# Shaping a minibinder against an outer-membrane lipoprotein carrier protein

Our starting design is a 65-residue minibinder whose first helix lies against the strands of its target, the outer-membrane lipoprotein carrier protein from Piscirickettsiaceae. All structures and binding effects here are computed, and none has been tested experimentally.

Target sequence: MRFRLKNKGNKLLNLQKIVIAMVIWGVSWPALSAKAELADLTDFVNNLQTFSASFEQIQPDETLFQKNLSTGDFVMQRPGLLRWVYKTPERQKIVSDGRNVWVYDEDLDQVTVQSLDRVEADFPLSWLLYQQPLSERFDIIVGEKKTGVSWYNLKPKQGTFFQSLEVAISHGRLVQIWMYQNADNVTKVTFNDIRQNQPVDLQQFEFTPPKGVDVIGQPLP

Starting design: MKKRKLSRVIFQLFLRFAFFYRGQYVELTKEEKKELYRRYEEAGADITLEELEELIKELVEENGR

Folding the sequences together gives this model.
Amino acid sequence: MRFRLKNKGNKLLNLQKIVIAMVIWGVSWPALSAKAELADLTDFVNNLQTFSASFEQIQPDETLFQKNLSTGDFVMQRPGLLRWVYKTPERQKIVSDGRNVWVYDEDLDQVTVQSLDRVEADFPLSWLLYQQPLSERFDIIVGEKKTGVSWYNLKPKQGTFFQSLEVAISHGRLVQIWMYQNADNVTKVTFNDIRQNQPVDLQQFEFTPPKGVDVIGQPLP
Amino acid sequence: MKKRKLSRVIFQLFLRFAFFYRGQYVELTKEEKKELYRRYEEAGADITLEELEELIKELVEENGR
Repeated sequence: MRFRLKNKGNKLLNLQKIVIAMVIWGVSWPALSAKAELADLTDFVNNLQTFSASFEQIQPDETLFQKNLSTGDFVMQRPGLLRWVYKTPERQKIVSDGRNVWVYDEDLDQVTVQSLDRVEADFPLSWLLYQQPLSERFDIIVGEKKTGVSWYNLKPKQGTFFQSLEVAISHGRLVQIWMYQNADNVTKVTFNDIRQNQPVDLQQFEFTPPKGVDVIGQPLP
Repeated sequence: MKKRKLSRVIFQLFLRFAFFYRGQYVELTKEEKKELYRRYEEAGADITLEELEELIKELVEENGR
């Protein structure tokens, strides 16, 4: 059955649909519908103060069996505080103390540091760290809503090192982030044991380079 | 994007990504990551993502992969 058969019957149906649509348009239906479709995401972003979870990270490859699973812990507190720890297979700590971002690669025995404001725009999760509307940073496309999980595509308005993010919200919680460097290169992060808006230990966001480790870069005092 | 330079922090984050080369994902070895970091620093810690991808391609080819 082709759409053309519906078009023949649609002359009367189209008039009825046009009348219904016009009444709905009188109450700003498109704006109301768009707001409702974004509600899970905007409610999450507007209410977020702290987030704590364990995570699993994969980079799927259709031509090869799944090679590596990275695991770790993620903690943040607005504004600007972050602890992102990779535990397996390679250990790395990423800490924002609100002034500097510290990256400690434990397996290379090396620390890199830069001021938070120098890296913030390019950091994929920076949108979690501050109270600001997502629409200032991203063009947002509503994706699939299935089994209580709402998906959203976030395309950066300014040039960055990633093409887009896809984020999954389930029961008001951020459960997955897919980071697209390009169409062929995706990193998938799944959060587990999520605690949102619970108190967190602020000492987690402090970093001191270990003795004898090379420190590259200059921190703000 | 082509004019944007990788800061040291962002560069280290990209070391966690597998790279797409010759139609396949390529995961760098620990030794390759160390060498890549050395080359990044020799370039003045001031390269684009496109330049980083080219360094990765060179490194993989040098190692017979």

The binder's Val9, Ile10, Leu13 and Phe14 meet a largely hydrophobic surface that includes the target's Val103, Val119, Phe123 and Phe161. Its second helix runs past the target's Glu90, Asp107 and Leu108. Each candidate is built on the current lead, the best design so far, and compared with it.

## 1. Position 30

We begin with lysine 30 to arginine, in the binder's second helix, where the lysine rests against the target's Asp107. The mutation is computed to be neutral, so we keep the starting design. Arginine hydrogen-bonds to the backbone of Asp107; either positive side chain seems to suit this acidic spot.

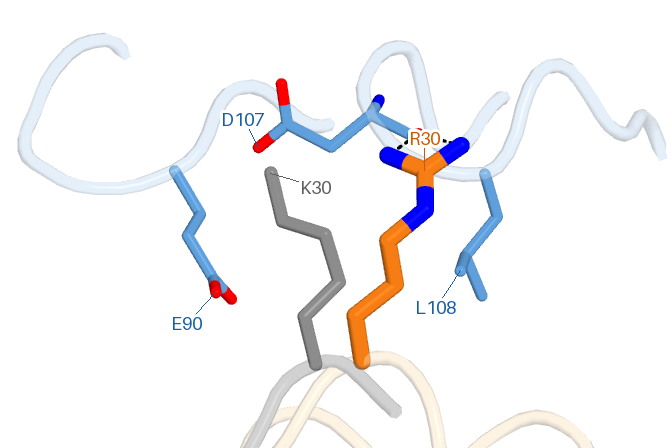
Lysine 30 to arginine, with the old side chain gray, the new one orange, and the target's Glu90, Asp107 and Leu108 blue. The close-ups each come from a single predicted structure, whose polar contacts are dashed; the text goes by what most predictions agree on, which may be fewer bonds.

## 2. Positions 25 and 41

Next come tyrosine 25 to aspartate and glutamate 41 to threonine. Tyr25, on the binder's second strand, packs against the target's Asp61 and hydrogen-bonds to it through its own backbone. Glu41, in the second helix, only grazes the target's Ile216.

The pair is computed to be unfavorable and is dropped. The model cannot place this candidate reliably, so its contacts are unknown. Repulsion between the new aspartate and Asp61 is plausible, but neither mutation is tested alone.

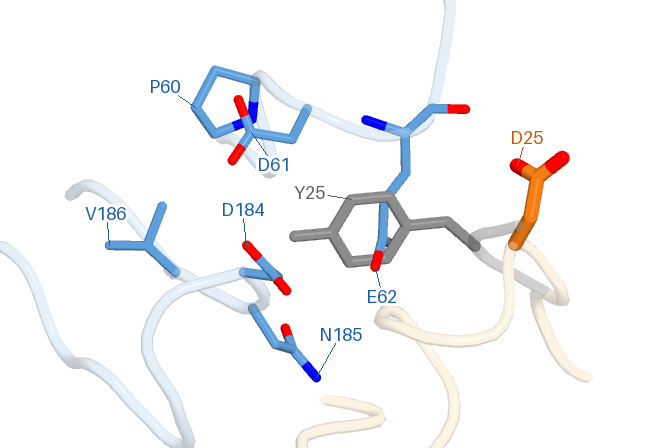
Tyrosine 25 to aspartate, near the target's Asp61, Glu62 and Asp184.

## 3. Positions 6 and 49

This candidate combines leucine 6 to isoleucine, in the opening loop, with leucine 49 to phenylalanine, in the third helix. Both leucines touch the target's Phe161. The computed effect is neutral, and the lead stands. Phe49 keeps that contact, while Ile6 finds no stable partner and the binder's Arg4 loses some packing.

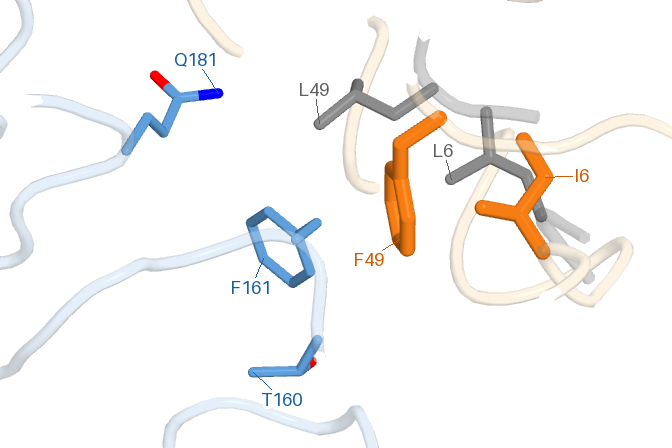
Leucine 6 to isoleucine and leucine 49 to phenylalanine, around the target's Phe161.

## 4. Position 4

Now consider arginine 4 to tyrosine. This loop arginine forms a salt bridge with the target's Asp122 and contacts Gly159 and Phe161. The swap is computed to make little difference and is not kept. Tyrosine hydrogen-bonds to Asp122 and packs along the target's Gly159 to Phe161, which may compensate for the lost charge pair.

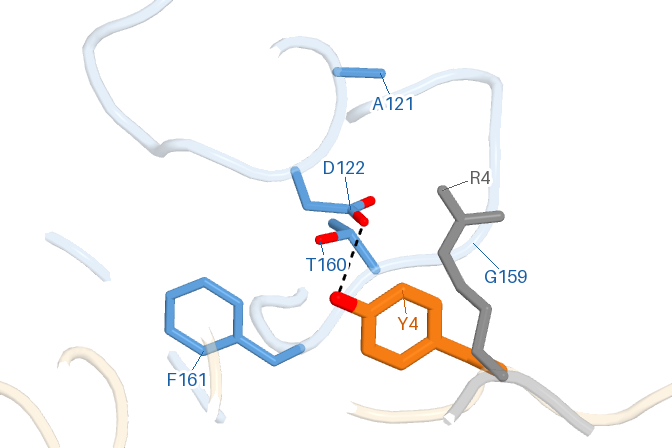
Arginine 4 to tyrosine, beside the target's Asp122, Gly159, Thr160 and Phe161.

## 5. Positions 7 and 20

Here we have serine 7 to asparagine and phenylalanine 20 to arginine. Ser7, just before the first helix, hydrogen-bonds to the target's Gln114; Phe20, on the first strand, lies against the target's Asp184.

Together they are computed to be favorable, and both enter the current lead. Asn7 packs on Gln114 and hydrogen-bonds to the backbone of the target's Arg118. Arg20 forms a salt bridge with the target's Glu62 and bonds to the Asp184 backbone. A positive charge probably suits these acidic neighbors better than a ring, though we cannot divide the credit.

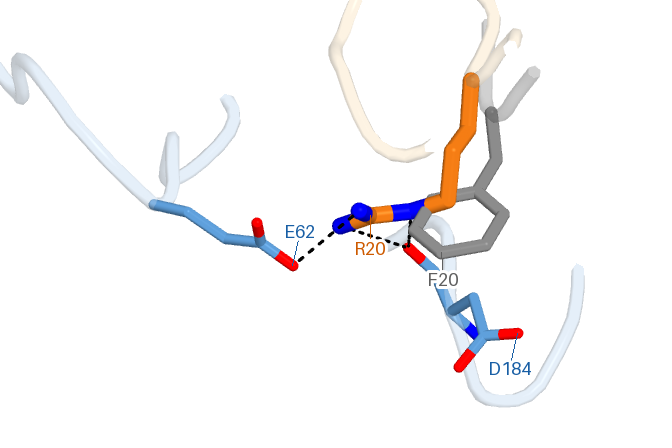
Phenylalanine 20 to arginine, with the target's Glu62 and Asp184.

## 6. Position 5

Lysine 5 to valine alters a loop residue that merely brushes the target's Phe161. It is computed to be neutral and is set aside. Valine is just as distant, suggesting that this side chain contributes little.

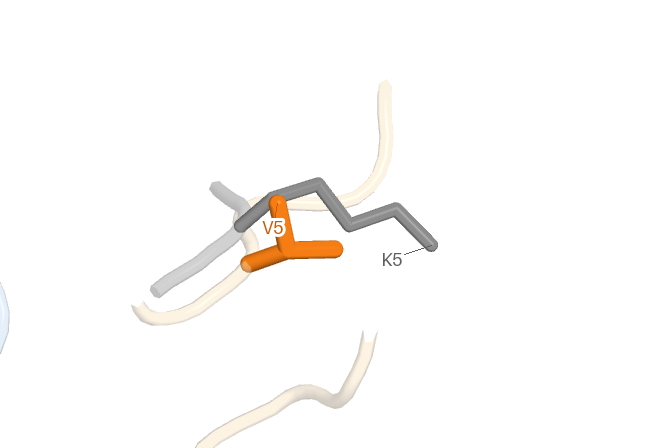
Lysine 5 to valine, with no target residue close enough to draw.

## 7. Positions 12 and 16

Within the first helix, we try glutamine 12 to histidine and arginine 16 to serine. Gln12 touches the target's Val103 and hydrogen-bonds to Thr112. Arg16 packs on the target's Tyr86 and bonds to Gln92 and the Glu90 backbone.

This combination is computed to be unfavorable, leaving the lead unchanged. His12 still touches Val103 and Thr112 but loses the hydrogen bond to the latter. Ser16 retains Tyr86 and Gln92 but no longer reaches Glu90. Both residues gain backbone hydrogen bonds, apparently too little compensation, and either mutation could be responsible.

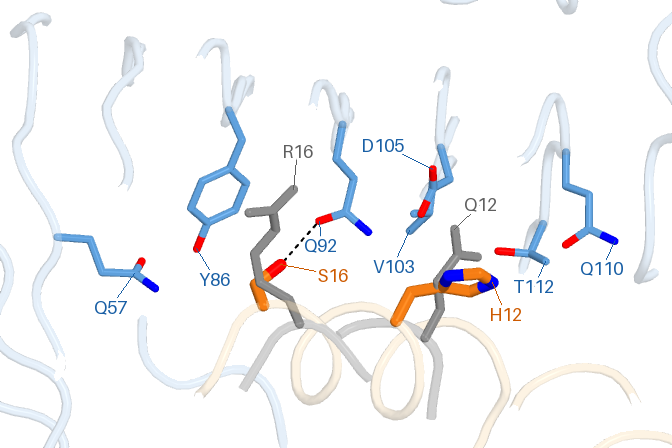
Glutamine 12 to histidine and arginine 16 to serine, among the target's Tyr86, Gln92, Val103 and Thr112.

## 8. Position 9

With valine 9 to threonine, we change a first-helix residue nestled among the target's Val101, Val103, Val119 and the stretch from Thr112 to Gln114. The mutation is computed to be unfavorable, so valine stays. Threonine keeps Val101, Val103 and Val119 but loses that stretch. The two side chains have similar shapes, so the likely cost is burying a hydroxyl in greasy surroundings.

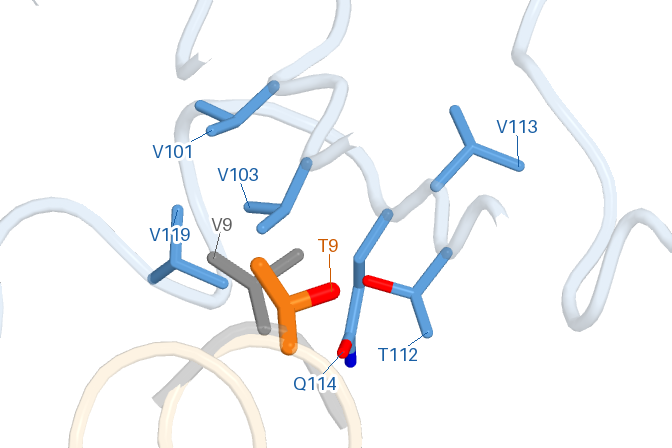
Valine 9 to threonine, amid the target's Val101, Val103, Thr112, Val113, Gln114 and Val119.

## 9. Positions 12 and 13

Take glutamine 12 to methionine together with leucine 13 to methionine. Gln12 contacts the target's Val103 and Thr112, while Leu13 packs on the target's Ile94 and Phe123.

The result is computed to be favorable, and both methionines carry forward. Met12 gives up the Thr112 hydrogen bond but extends its packing to the target's Asp105 and Leu108, and its backbone bonds to Gln92. Met13 lies on the target's Phe123 and Pro124. Flexible, nonpolar chains may fit this surface more closely, although the gain belongs to the pair.

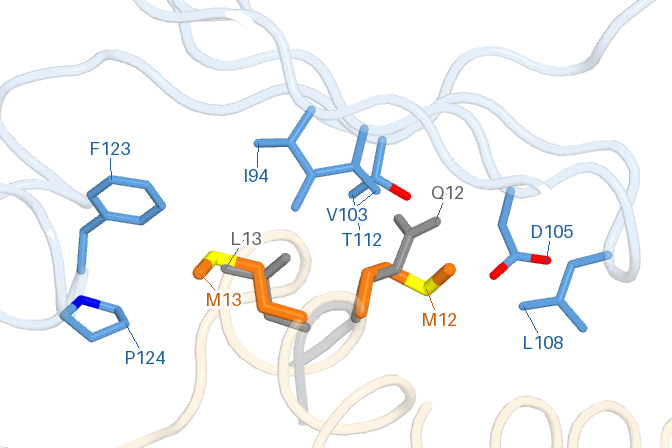
Glutamine 12 and leucine 13, each to methionine, near the target's Val103, Leu108, Phe123 and Pro124.

## 10. Position 27

Glutamate 27 to lysine reverses the charge of a loop residue that scarcely reaches the target's Asn68. It is computed to be favorable and joins the current lead. Lys27 packs against Asn68, and the binder's Lys33 gains contact with the target's Asp107 and Leu108. With the target's Glu90 nearby, a better charge match may also help.

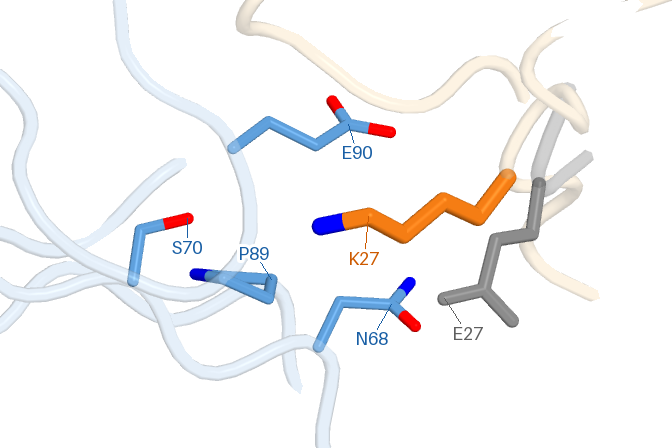
Glutamate 27 to lysine, near the target's Asn68, Ser70 and Glu90.

## 11. Position 6

We turn to leucine 6 to phenylalanine, where the leucine leans on the target's Phe161. The computed effect is unfavorable, and we retain leucine. The ring still touches Phe161, but the distant binder residue Lys33 loses the target's Glu90, Asp107 and Leu108. The local contacts do not explain this.

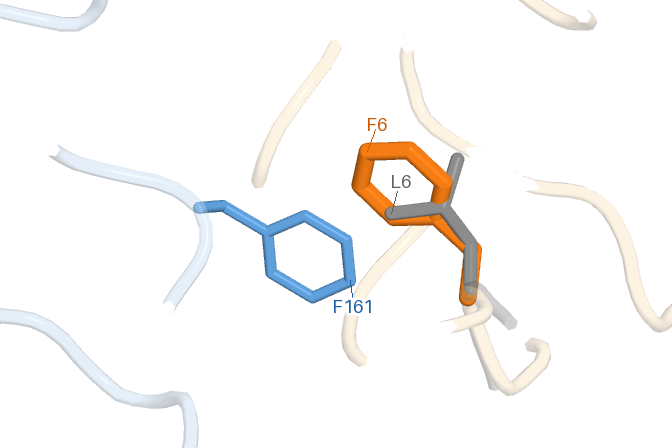
Leucine 6 to phenylalanine, beside the target's Phe161.

## 12. Position 10

Isoleucine 10 to leucine rearranges a first-helix side chain that packs on the target's Asp122 and Phe161. This is computed to be neutral, so the lead holds. Leucine trades Phe161 for the target's Val119, and the binder's Phe14 and Phe17 lose some packing. Either hydrophobic shape appears acceptable.

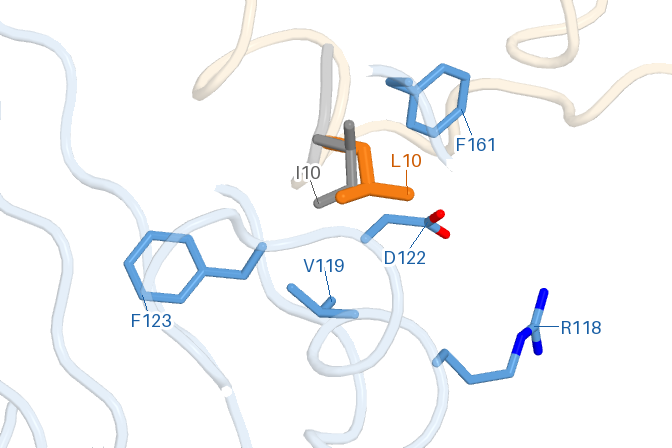
Isoleucine 10 to leucine, with the target's Val119, Asp122, Phe123 and Phe161.

## 13. Position 18

Alanine 18 to tyrosine enlarges a loop residue that touches the target's Gln59 and hydrogen-bonds through its backbone to Asn185. The candidate is computed to be about level with the lead and is not adopted. Tyrosine preserves those contacts and adds the target's Asn68, so extra contact need not mean a predicted gain.

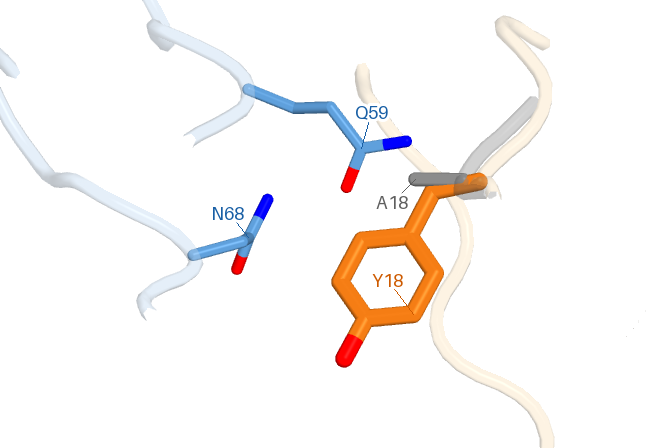
Alanine 18 to tyrosine, near the target's Gln59 and Asn68.

## 14. Position 28

Leucine 28 to tryptophan changes a loop residue in only glancing contact with the target's Glu90. It is computed to be unfavorable and is discarded. Tryptophan makes no lasting target contact, and the binder's Lys33 loses its salt bridge with Glu90. Perhaps the bulky ring disturbs how the second helix sits.

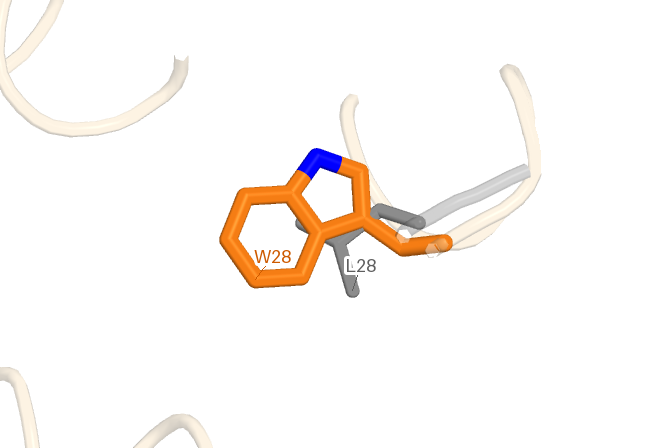
Leucine 28 to tryptophan, with no target residue within drawing range.

## 15. Positions 4 and 23

This candidate pairs arginine 4 to leucine with glycine 23 to leucine. Arg4 forms a salt bridge with the target's Asp122 and packs on Thr160 and Phe161. Gly23, in the turn between the binder's strands, hardly touches the target's Glu62.

The pair is computed to be strongly unfavorable, and neither mutation is kept. The binder shifts, and its Phe14 and Phe17 leave the target's Phe162. Leu4 touches the target's Gly159 and Thr160 but, unlike arginine or tyrosine, offers Asp122 no polar partner. Leu23 has no steady target contact and may strain a turn that prefers glycine. Either could drive the loss.

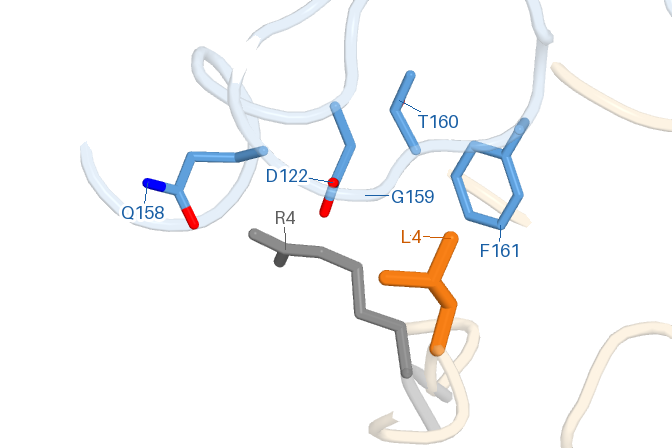
Arginine 4 to leucine, near the target's Asp122, Gly159, Thr160 and Phe161.

## 16. Position 7

Now take asparagine 7 to proline. Asn7 packs on the target's Gln114 and hydrogen-bonds to the Arg118 backbone. The mutation is computed to be favorable and gives us a new lead. Proline packs on the target's Val119 and Phe161, while the backbones of the binder's Arg8 and Val9 hydrogen-bond to Gln114. Its rigid ring may steady the start of the helix while adding hydrophobic contact.

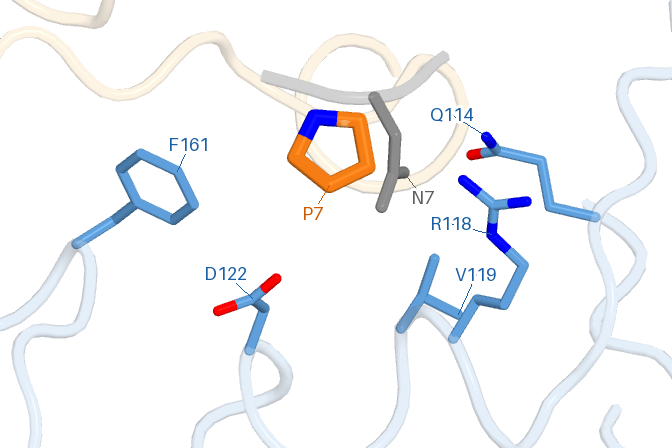
Asparagine 7 to proline, among the target's Gln114, Arg118, Val119 and Phe161.

## What this target wants

The best design overall carries Pro7, Met12, Met13, Arg20 and Lys27. It is computed to be far more favorable than the start, with a confidently modeled interface.

Final design: MKKRKLPRVIFMMFLRFAFRYRGQYVKLTKEEKKELYRRYEEAGADITLEELEELIKELVEENGR

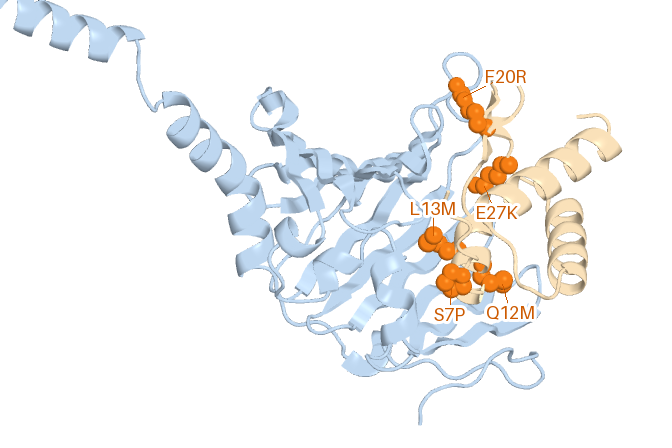
The final complex, with the target pale blue, the binder pale orange, and side chains that differ from the start as orange spheres.

The predictions favor a hydrophobic face on and around the binder's first helix. That means proline at 7, valine at 9, isoleucine or leucine at 10, and the methionine pair at 12 and 13, covering the target's Val103, Val119, Phe123 and Phe161. The binder's Phe14 and Phe17, never varied, add packing on the target's Phe162.

Around that core, they favor positive side chains toward the target's acidic surface: the binder's Arg16 and Lys33 toward Glu90, Arg20 by Asp184, lysine or arginine at 30 by Asp107, and Lys27 in the loop near Asn68. Binder position 4 accepts arginine or tyrosine, each a polar partner for the target's Asp122.

The predictions argue against threonine at binder position 9, phenylalanine at 6 and tryptophan at 28. They also caution against replacing the binder's Arg16, Gly23 or Tyr25, although those were only changed alongside other mutations.